# Exploring a minibinder against a DUF3310 domain

The target is a DUF3310 domain-containing protein from Bacillales.

Target sequence: MSNDNVQHPSHYTHGKYETIDVIEDITSGYDDGFTAHCVGTAVKYLYRAPHKHESPLEDLRKAAKYVEFAINRETKRAEENGKGTV

Starting minibinder sequence: SDNMEYLFRIMHRPVARDDATIEELVEAAAAVIKAVEEILAEEGDDDEELEEIIRLAREALEASDDKEEAADKLDEVNDLLAERFMRRLRQ

Backbone model:
């Protein structure tokens, strides 16, 4: 049996969410696996940015890079679907 | 392309966690090595990028007593895999 020293059990999302639960929730709405992965990676970097380096800039830039990958992937998917529907 | 989607599935959960254990990171590194070796065997071409991905994943595997180093190496692997996927989409 786990010995939780925290007075508010976080397993039931009382207060802060665990990072993996947030990422799974956000990414579950995307149809494309690569898009979902890029969004999840961006969310990780957003959560990490204030803690990992002396400045949040590197991780903020990484988050932006992965959002751009997701945009580019979805742009390509929309072009493929637009050819089939227009 | 289904090999790349498999790689992203195995990378997603361990890489996305700030609380991943060293054992989870090592298991992800080993799985990446195995999957990329299968891609290299199937394609039959020299591929310097896939070889670099294997080297970084081996460094993560060998950093089994340094969680931060292992995670950083897997972040580099993730960057290379995502960039490779995007380049292949343009073709």
């Amino acid at each position: 049996m786990s010995n939780d020293n925290v007075q508010h059990p976080s397993h039931y999302t009382h207060g802060k969410y665990e990072t993996i639960d947030v990422i799974e929730d956000i990414t579950s709405g995307y149809d494309d696996g690569f898009t979902a992965h890029c969004v999840g990676t961006a969310v990780k970097y957003l959560y990490r940015a204030p803690h990992k380096h002396e400045s949040p800039l590197e991780d903020l830039r990484k988050a932006a890079k992965y959002v751009e990958f997701a945009i580019n992937r979805e742009t390509k998917r929309a072009e493929e679907n637009g050819k089939g529907t227009v | 392309s289904d090999n790349m989607e498999y790689l992203f599935r195995i990378m997603h959960r361990p890489v996305a966690r700030d609380d991943a254990t060293i054992e989870e990171l090592v298991e992800a590194a080993a799985a990446v090595i195995k999957a990329v070796e299968e891609i290299l065997a199937e394609e039959g071409d020299d591929d310097e990028e896939l070889e670099e991905i294997i080297r970084l994943a081996r460094e993560a595997l060998e950093a089994s007593d340094d969680k931060e180093e292992a995670a950083d190496k897997l972040d580099e692997v993730n960057d290379l895999l995502a960039e490779r996927f995007m380049r292949r989409l343009r073709q």

Every structure and binding outcome described here comes from computation, not measurement.

## 1. D18V and F85R

How do the binder mutations D18V and F85R affect the starting design, our first parent?

Prediction: The pair is expected to hurt, so the parent stays. Loop residue V18 rests more fully against target T19. In helix 4, R85 still meets target F34 but brings positive charge near target R73, and binder D79 loses its salt bridge to target K65. Repulsion may contribute, though neither mutation is tested alone.

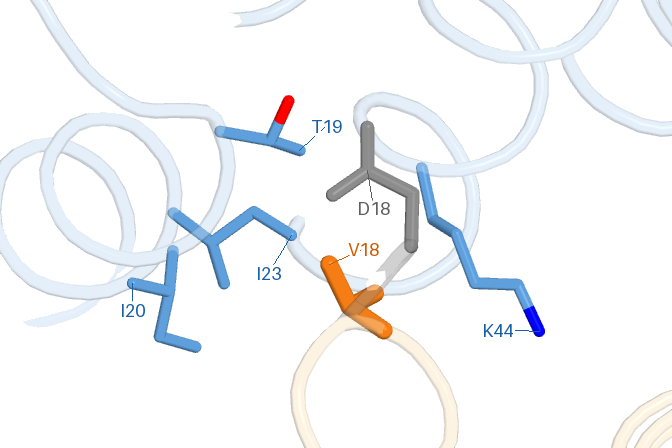
D18V beside target T19, I20 and I23, with the old side chain gray, the new one orange and target residues blue. Dashes in these pictures mark polar contacts in a single prediction; the text goes by what most predictions agree on, which may be fewer bonds.

## 2. A82E

What happens when A82, in binder helix 4, becomes glutamate?

Prediction: A82E is predicted to be severely damaging and is discarded. Alanine nestles among target F34, Y66 and F69, whereas the candidate cannot be placed reliably on the target. This aromatic pocket probably has little room for a larger, charged side chain.

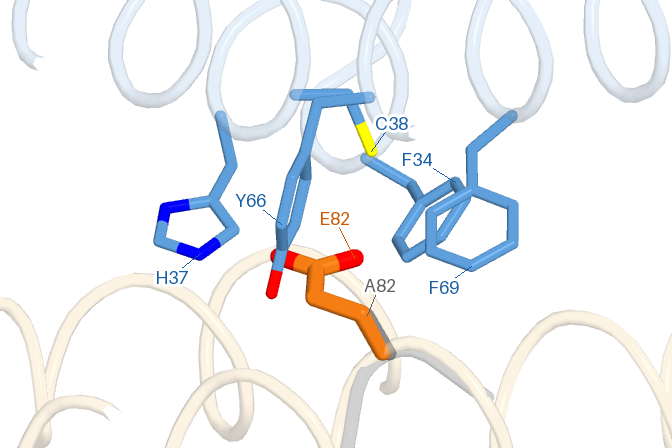
A82E laid onto the parent's pose, near target F34, Y66 and F69.

## 3. R90Q

Does R90Q, at the end of helix 4, matter?

Prediction: The mutation is predicted to be tolerated, without a gain, and the parent stays. Neither side chain touches the target consistently.

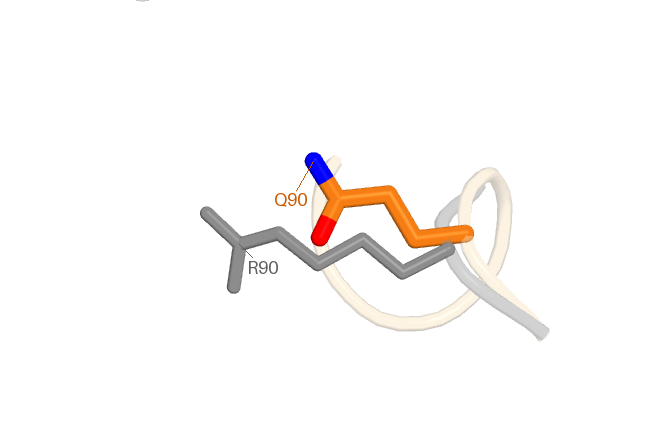
R90Q, with no target residue close enough to be drawn.

## 4. A16L

What does A16L do in binder helix 1?

Prediction: This candidate is a better predicted binder and becomes the parent. Alanine reaches only target I23, while leucine also covers G40 and T41, probably filling spare space with nonpolar surface. Elsewhere, binder D79 trades its salt bridge with target K65 for a hydrogen bond to Y45, and binder L89 meets target K76.

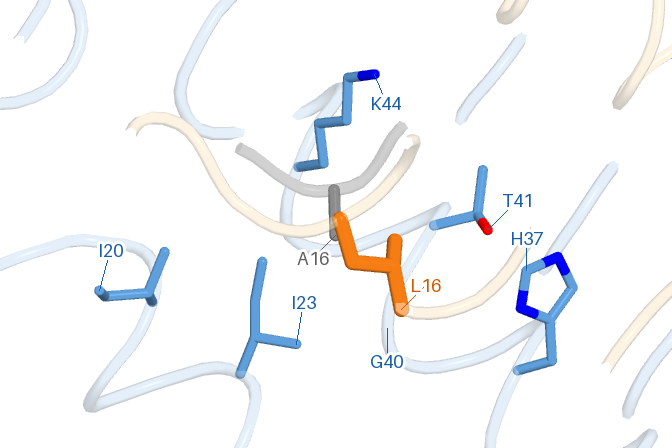
A16L among target I23, G40 and T41.

## 5. E68L and D72E

How does helix 4 respond to E68L with D72E?

Prediction: The combination is expected to hurt and is dropped. Both original acids form salt bridges with K52 in a target loop. E72 keeps its bridge, but L68 has no lasting partner. The lost charge pair is a plausible, unisolated cause.

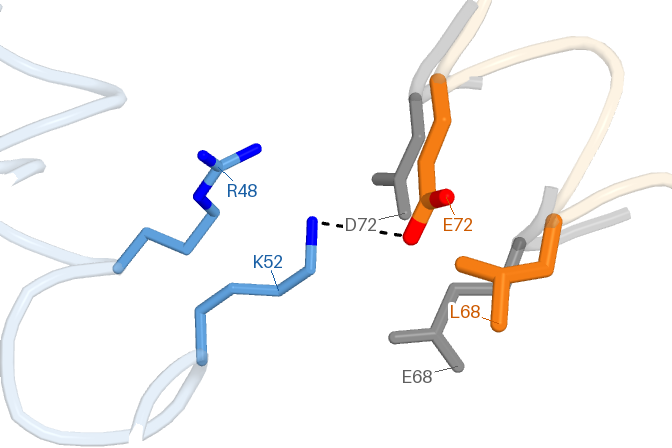
D72E and E68L near target R48 and K52.

## 6. V36L, F85Y and R90Q

What follows from combining V36L, F85Y and R90Q?

Prediction: The set is predicted to be advantageous, and all three mutations carry forward. Position 36, in helix 2, stays clear of the target. Y85 preserves the aromatic contact with target F34, Q90 grazes target N72, and binder L16 now also reaches target K44. R90Q alone made no difference earlier, but these modest contact changes do not identify the source of the gain.

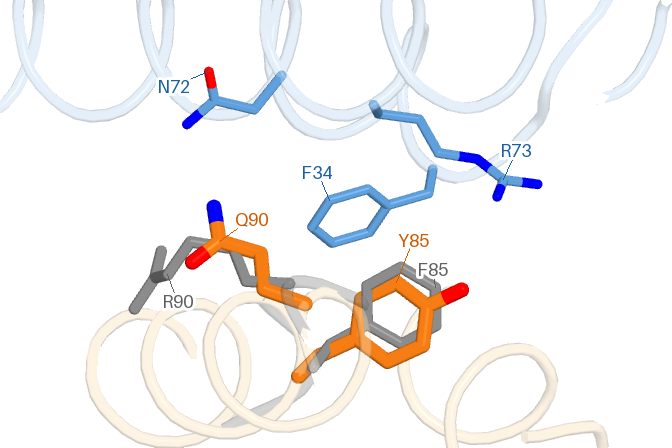
F85Y and R90Q near target F34, N72 and R73.

## 7. M86F

How does phenylalanine fare in place of M86 in helix 4?

Prediction: M86F gives a poorer predicted binder, leaving the parent in place. Methionine spans target F34, F69 and N72, while phenylalanine keeps only F69 and N72. A bulky, rigid ring may fit this surface less comfortably.

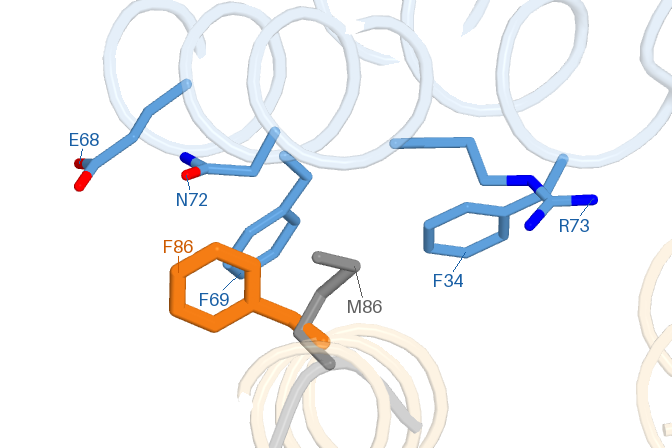
M86F beside target F34, F69 and N72.

## 8. F8Y, H12R and N78G

What is the effect of F8Y and H12R in helix 1, with N78G in helix 4?

Prediction: They are expected to hurt greatly and are rejected. Y8 retains the contacts with target F34 and H37. R12, however, gives up histidine's hydrogen bond and close fit to H37, only brushing target T27 and A36. G78 loses asparagine's hydrogen bonds to target H37 and Y66. Dismantling this polar network probably matters, though the blame cannot be apportioned.

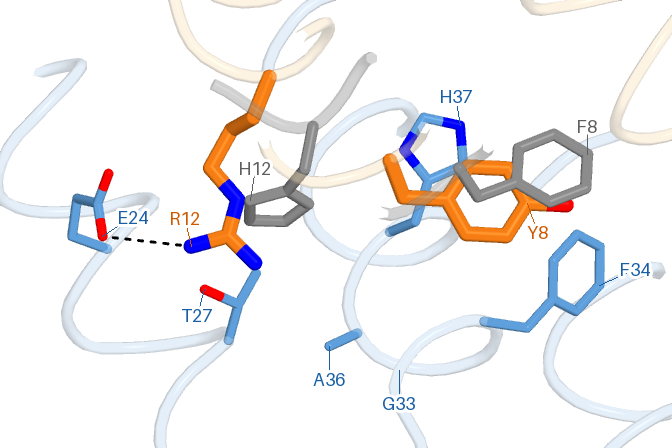
H12R and F8Y near target T27, F34, A36 and H37.

## 9. D79E and Q90E

What do D79E and Q90E change in helix 4?

Prediction: The pair is predicted to be damaging, so the parent stays. D79 hydrogen-bonds to target Y45 and Y66 and pairs with K62. The longer E79 bridges K62 and K65 but loses the side-chain bonds to the tyrosines. Binder N78 and A82 also lose contacts with Y66, and E90 no longer grazes target N72. Keeping the charge at 79 may not be enough, although Q90E could contribute.

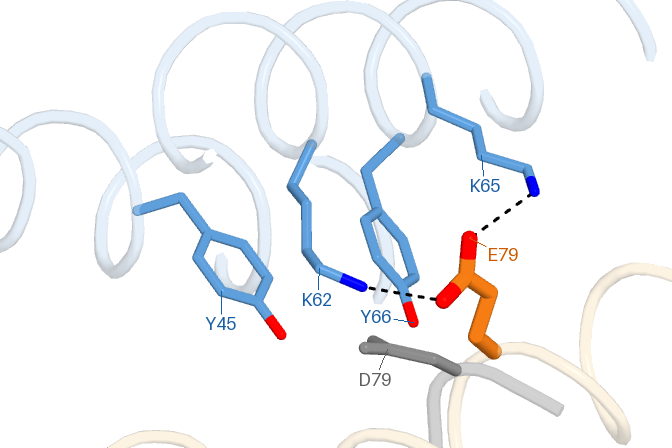
D79E among target Y45, K62, K65 and Y66.

## 10. L16R

What happens when binder L16 becomes arginine?

Prediction: The candidate is a far poorer predicted binder and is set aside. R16 still touches target I23 and G40 and makes hydrogen bonds to H37 and T41, but leucine's nonpolar contacts with T41 and K44 disappear. Binder H12 also loses its bond to H37. The new bonds probably cannot repay the cost of partly burying a charge.

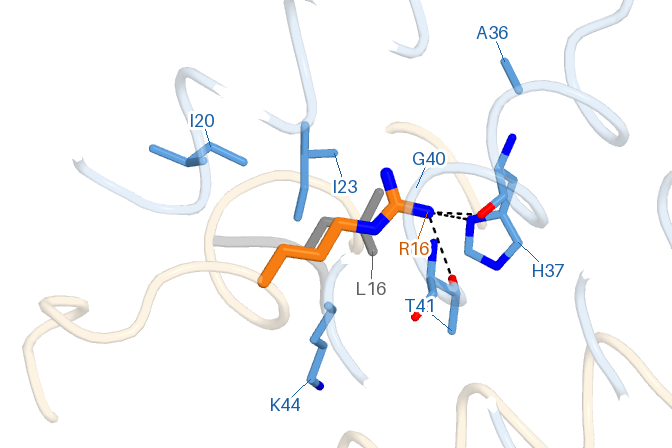
L16R among target I23, H37, G40, T41 and K44.

## 11. D79Q

How does the binder fare with D79Q alone?

Prediction: This mutation is expected to hurt badly, and D79 stays. Glutamine leans on target K65 and keeps a backbone-mediated bond with Y66, but loses the K62 salt bridge and the side-chain bonds to Y45 and Y66. As with E79, binder N78 and A82 lose Y66 contacts. Together, these candidates suggest that both aspartate's short reach and its charge count.

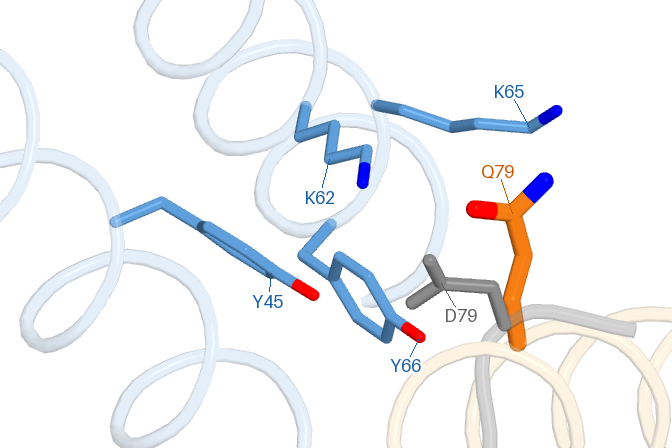
D79Q among target Y45, K62, K65 and Y66.

## 12. F8N, E83D and Y85V

What comes of combining F8N, E83D and Y85V?

Prediction: The set is predicted to be highly damaging and is discarded. N8 abandons target F34 and H37. D83 keeps the salt bridge to target K65 but no longer reaches F69, while V85 still touches F34. Binder L7, M11 and L89 gain contacts around F34 and H37, yet binder H12 loses H37 and L16 loses target I23. Shrinking these side chains together appears to unsettle helix 1.

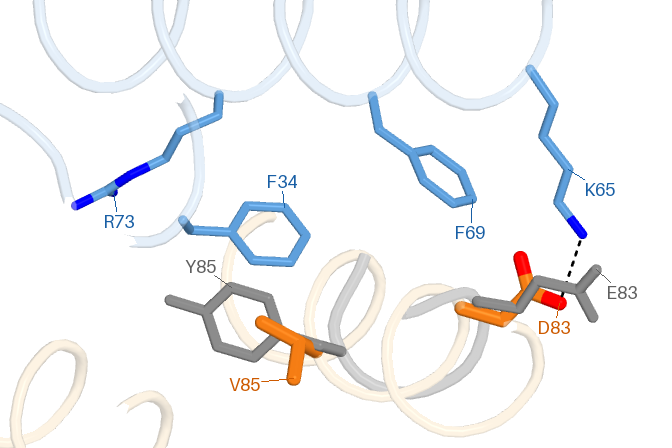
E83D and Y85V near target F34, K65 and F69.

## 13. L16Q

What does glutamine do at binder position 16?

Prediction: L16Q is expected to hurt, though less than L16R, and leucine stays. Q16 keeps target I23 and G40 and hydrogen-bonds to T41 and the H37 backbone, but loses K44. Binder D79 also loses its bond to target Y45. Even without a charge, a polar group seems to suit this patch less than leucine does.

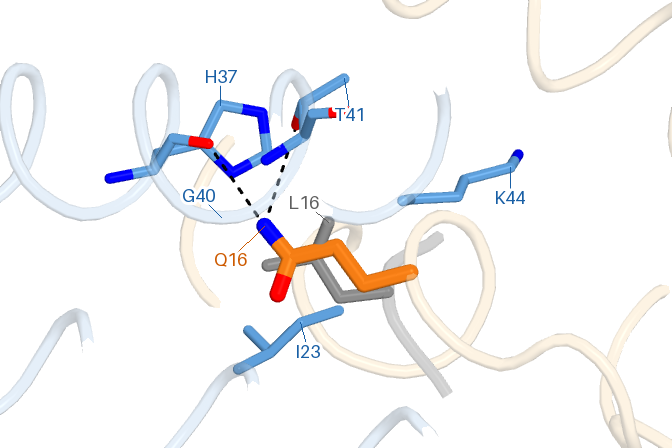
L16Q among target I23, H37, G40, T41 and K44.

## 14. Y85S and L89V

How do Y85S and L89V affect the end of helix 4?

Prediction: The result is a poorer predicted binder, so neither is kept. V89 maintains leucine's contact with target K76, but S85 no longer reaches target F34. Uncovering that ring is the likelier cause, although the mutations are not separated.

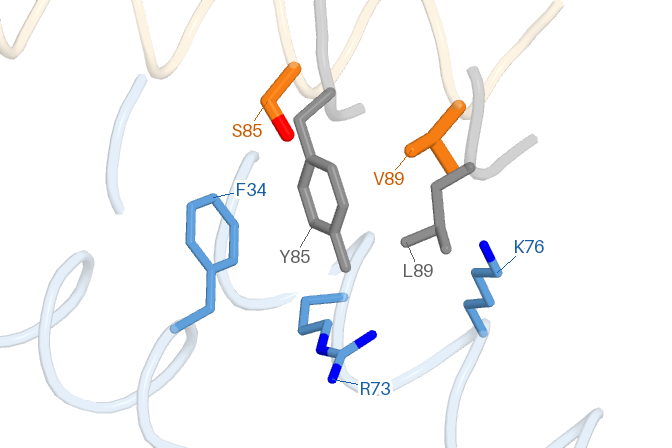
L89V and Y85S near target F34, R73 and K76.

## 15. A82I

What happens with isoleucine at binder position 82?

Prediction: A82I is predicted to be strongly damaging, and alanine remains. Isoleucine adds target H37 to the contacts with F34, Y66 and F69, but hydrogen bonds from binder N78 and D79 to Y66 are lost. With glutamate also faring badly here, the likely problem is size: extra bulk may wedge the neighbors away from their partner.

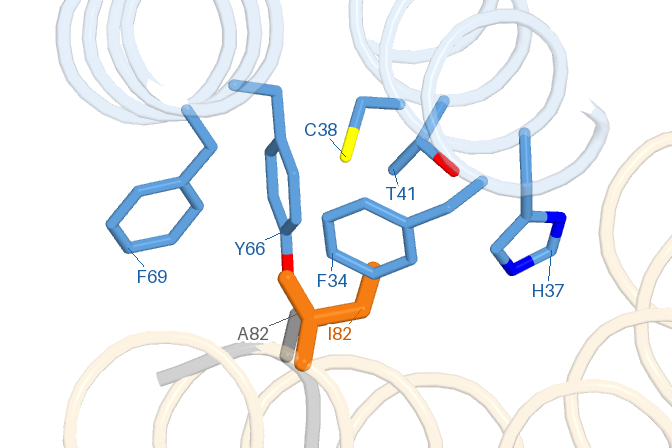
A82I among target F34, H37, Y66 and F69.

## 16. M11L and L89Q

What do M11L in helix 1 and L89Q in helix 4 do together?

Prediction: They are expected to help, and the candidate becomes the parent. Like methionine, L11 only skims target H37. Q89 replaces a nonpolar contact with hydrogen bonds to target K76, including one involving backbone. Binder Y85 gains a hydrogen bond to target R73, and binder E83 settles against target K65. An amide plausibly suits this basic edge, but M11L may share the credit.

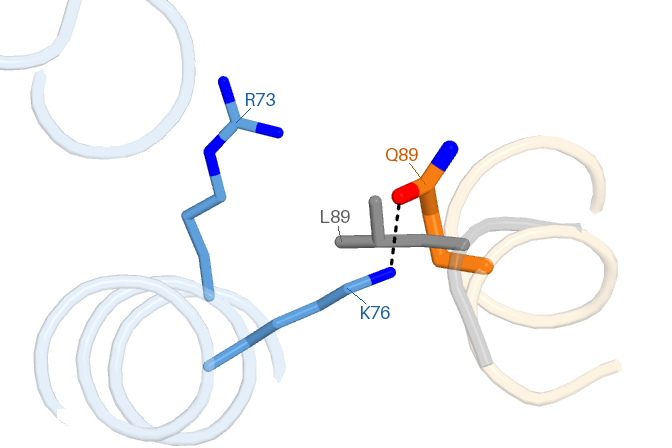
L89Q near target R73 and K76.

## 17. M86N

How does asparagine compare with methionine at binder position 86?

Prediction: M86N is predicted to be tolerated but no better, so the parent stays. N86 loses target F34, keeps F69 and hydrogen-bonds to N72. Binder A82 picks up F34 and binder Q89 bonds to target R73, while the salt bridges from binder R13 and E83 to target E24 and K65 disappear. The gains and losses seem to cancel, so losing F34 may not fully explain the M86F result.

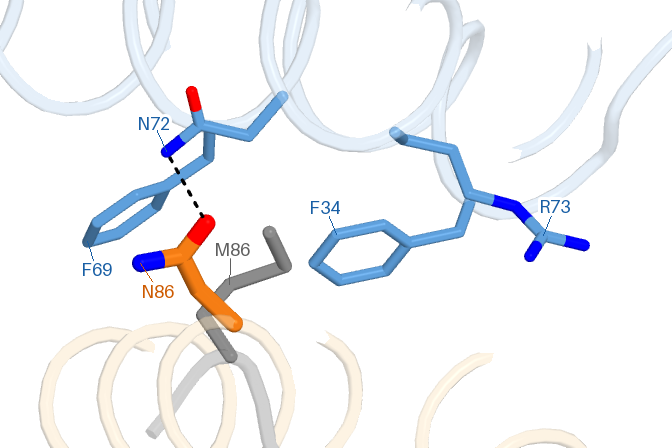
M86N beside target F34, F69 and N72.

## 18. V15M, L16F and D79L

What is the joint effect of V15M, L16F and D79L?

Prediction: The candidate is a much poorer predicted binder and is dropped. M15 loses valine's backbone hydrogen bond with target K44. F16 keeps leucine's contacts and adds target I20, while binder H12 loses H37. L79 lies against target K65, Y66 and F69 but cannot pair with K62 or make side-chain bonds to the tyrosines. That loss echoes D79Q, so F16 itself cannot be judged here.

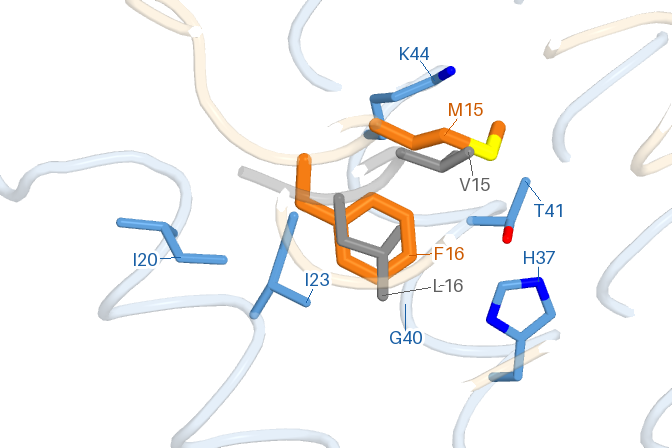
L16F and V15M near target I20, I23, T41 and K44.

## 19. E5M, E23D and E38A

What changes with E5M in helix 1, plus E23D and E38A in helix 2?

Prediction: The set is predicted to be tolerated, with no clear benefit, and is not adopted. M5 swaps a salt bridge with target R73 for nonpolar contact with F34, possibly an even trade. Binder positions 23 and 38 have no persistent target contacts before or after.

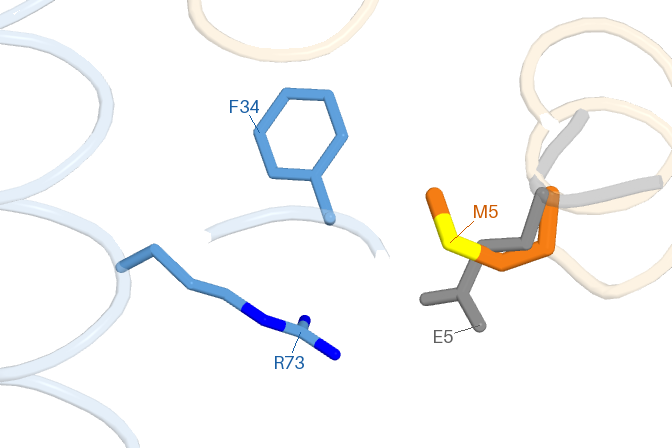
E5M near target F34 and R73.

## What this target wants

Candidate 16 is the best overall and a far better predicted binder than the start, with a confidently modelled interface. It carries M11L, A16L, V36L, F85Y, L89Q and R90Q.

Final sequence: SDNMEYLFRILHRPVLRDDATIEELVEAAAAVIKALEEILAEEGDDDEELEEIIRLAREALEASDDKEEAADKLDEVNDLLAERYMRRQQQ

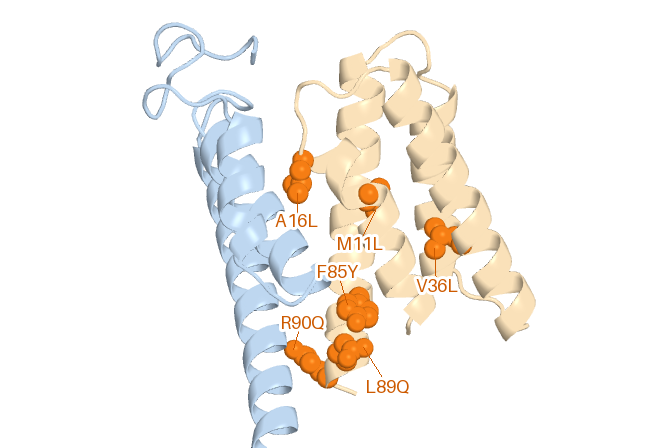
The final complex, with the target pale blue, the binder pale orange and side chains that differ from the start shown as orange spheres.

The predictions favor an interface carried by binder helices 1 and 4, with the clearest preferences at three positions. Position 16 favors leucine against target I23, G40, T41 and K44, over alanine or a polar side chain. Position 79 favors aspartate, which links target Y45, K62 and Y66. Position 82 favors a small alanine against target Y66 and F69.

Combined mutations give less certain support for aromatic residues at binder positions 8 and 85 against target F34, for H12 and N78 as hydrogen-bond partners of target H37, and for glutamine at 89 beside target K76. Binder acids E68, D72, D75 and E83 complement target K52, K44, R48 and K65 in the model, though none is tested alone. Position 86 accepts methionine or asparagine.

The predictions argue against bulk at 82, charge or polarity at 16, a longer or neutral side chain at 79, and phenylalanine at 86. They favor side chains that fit without displacing the hydrogen bonds around target H37 and Y66.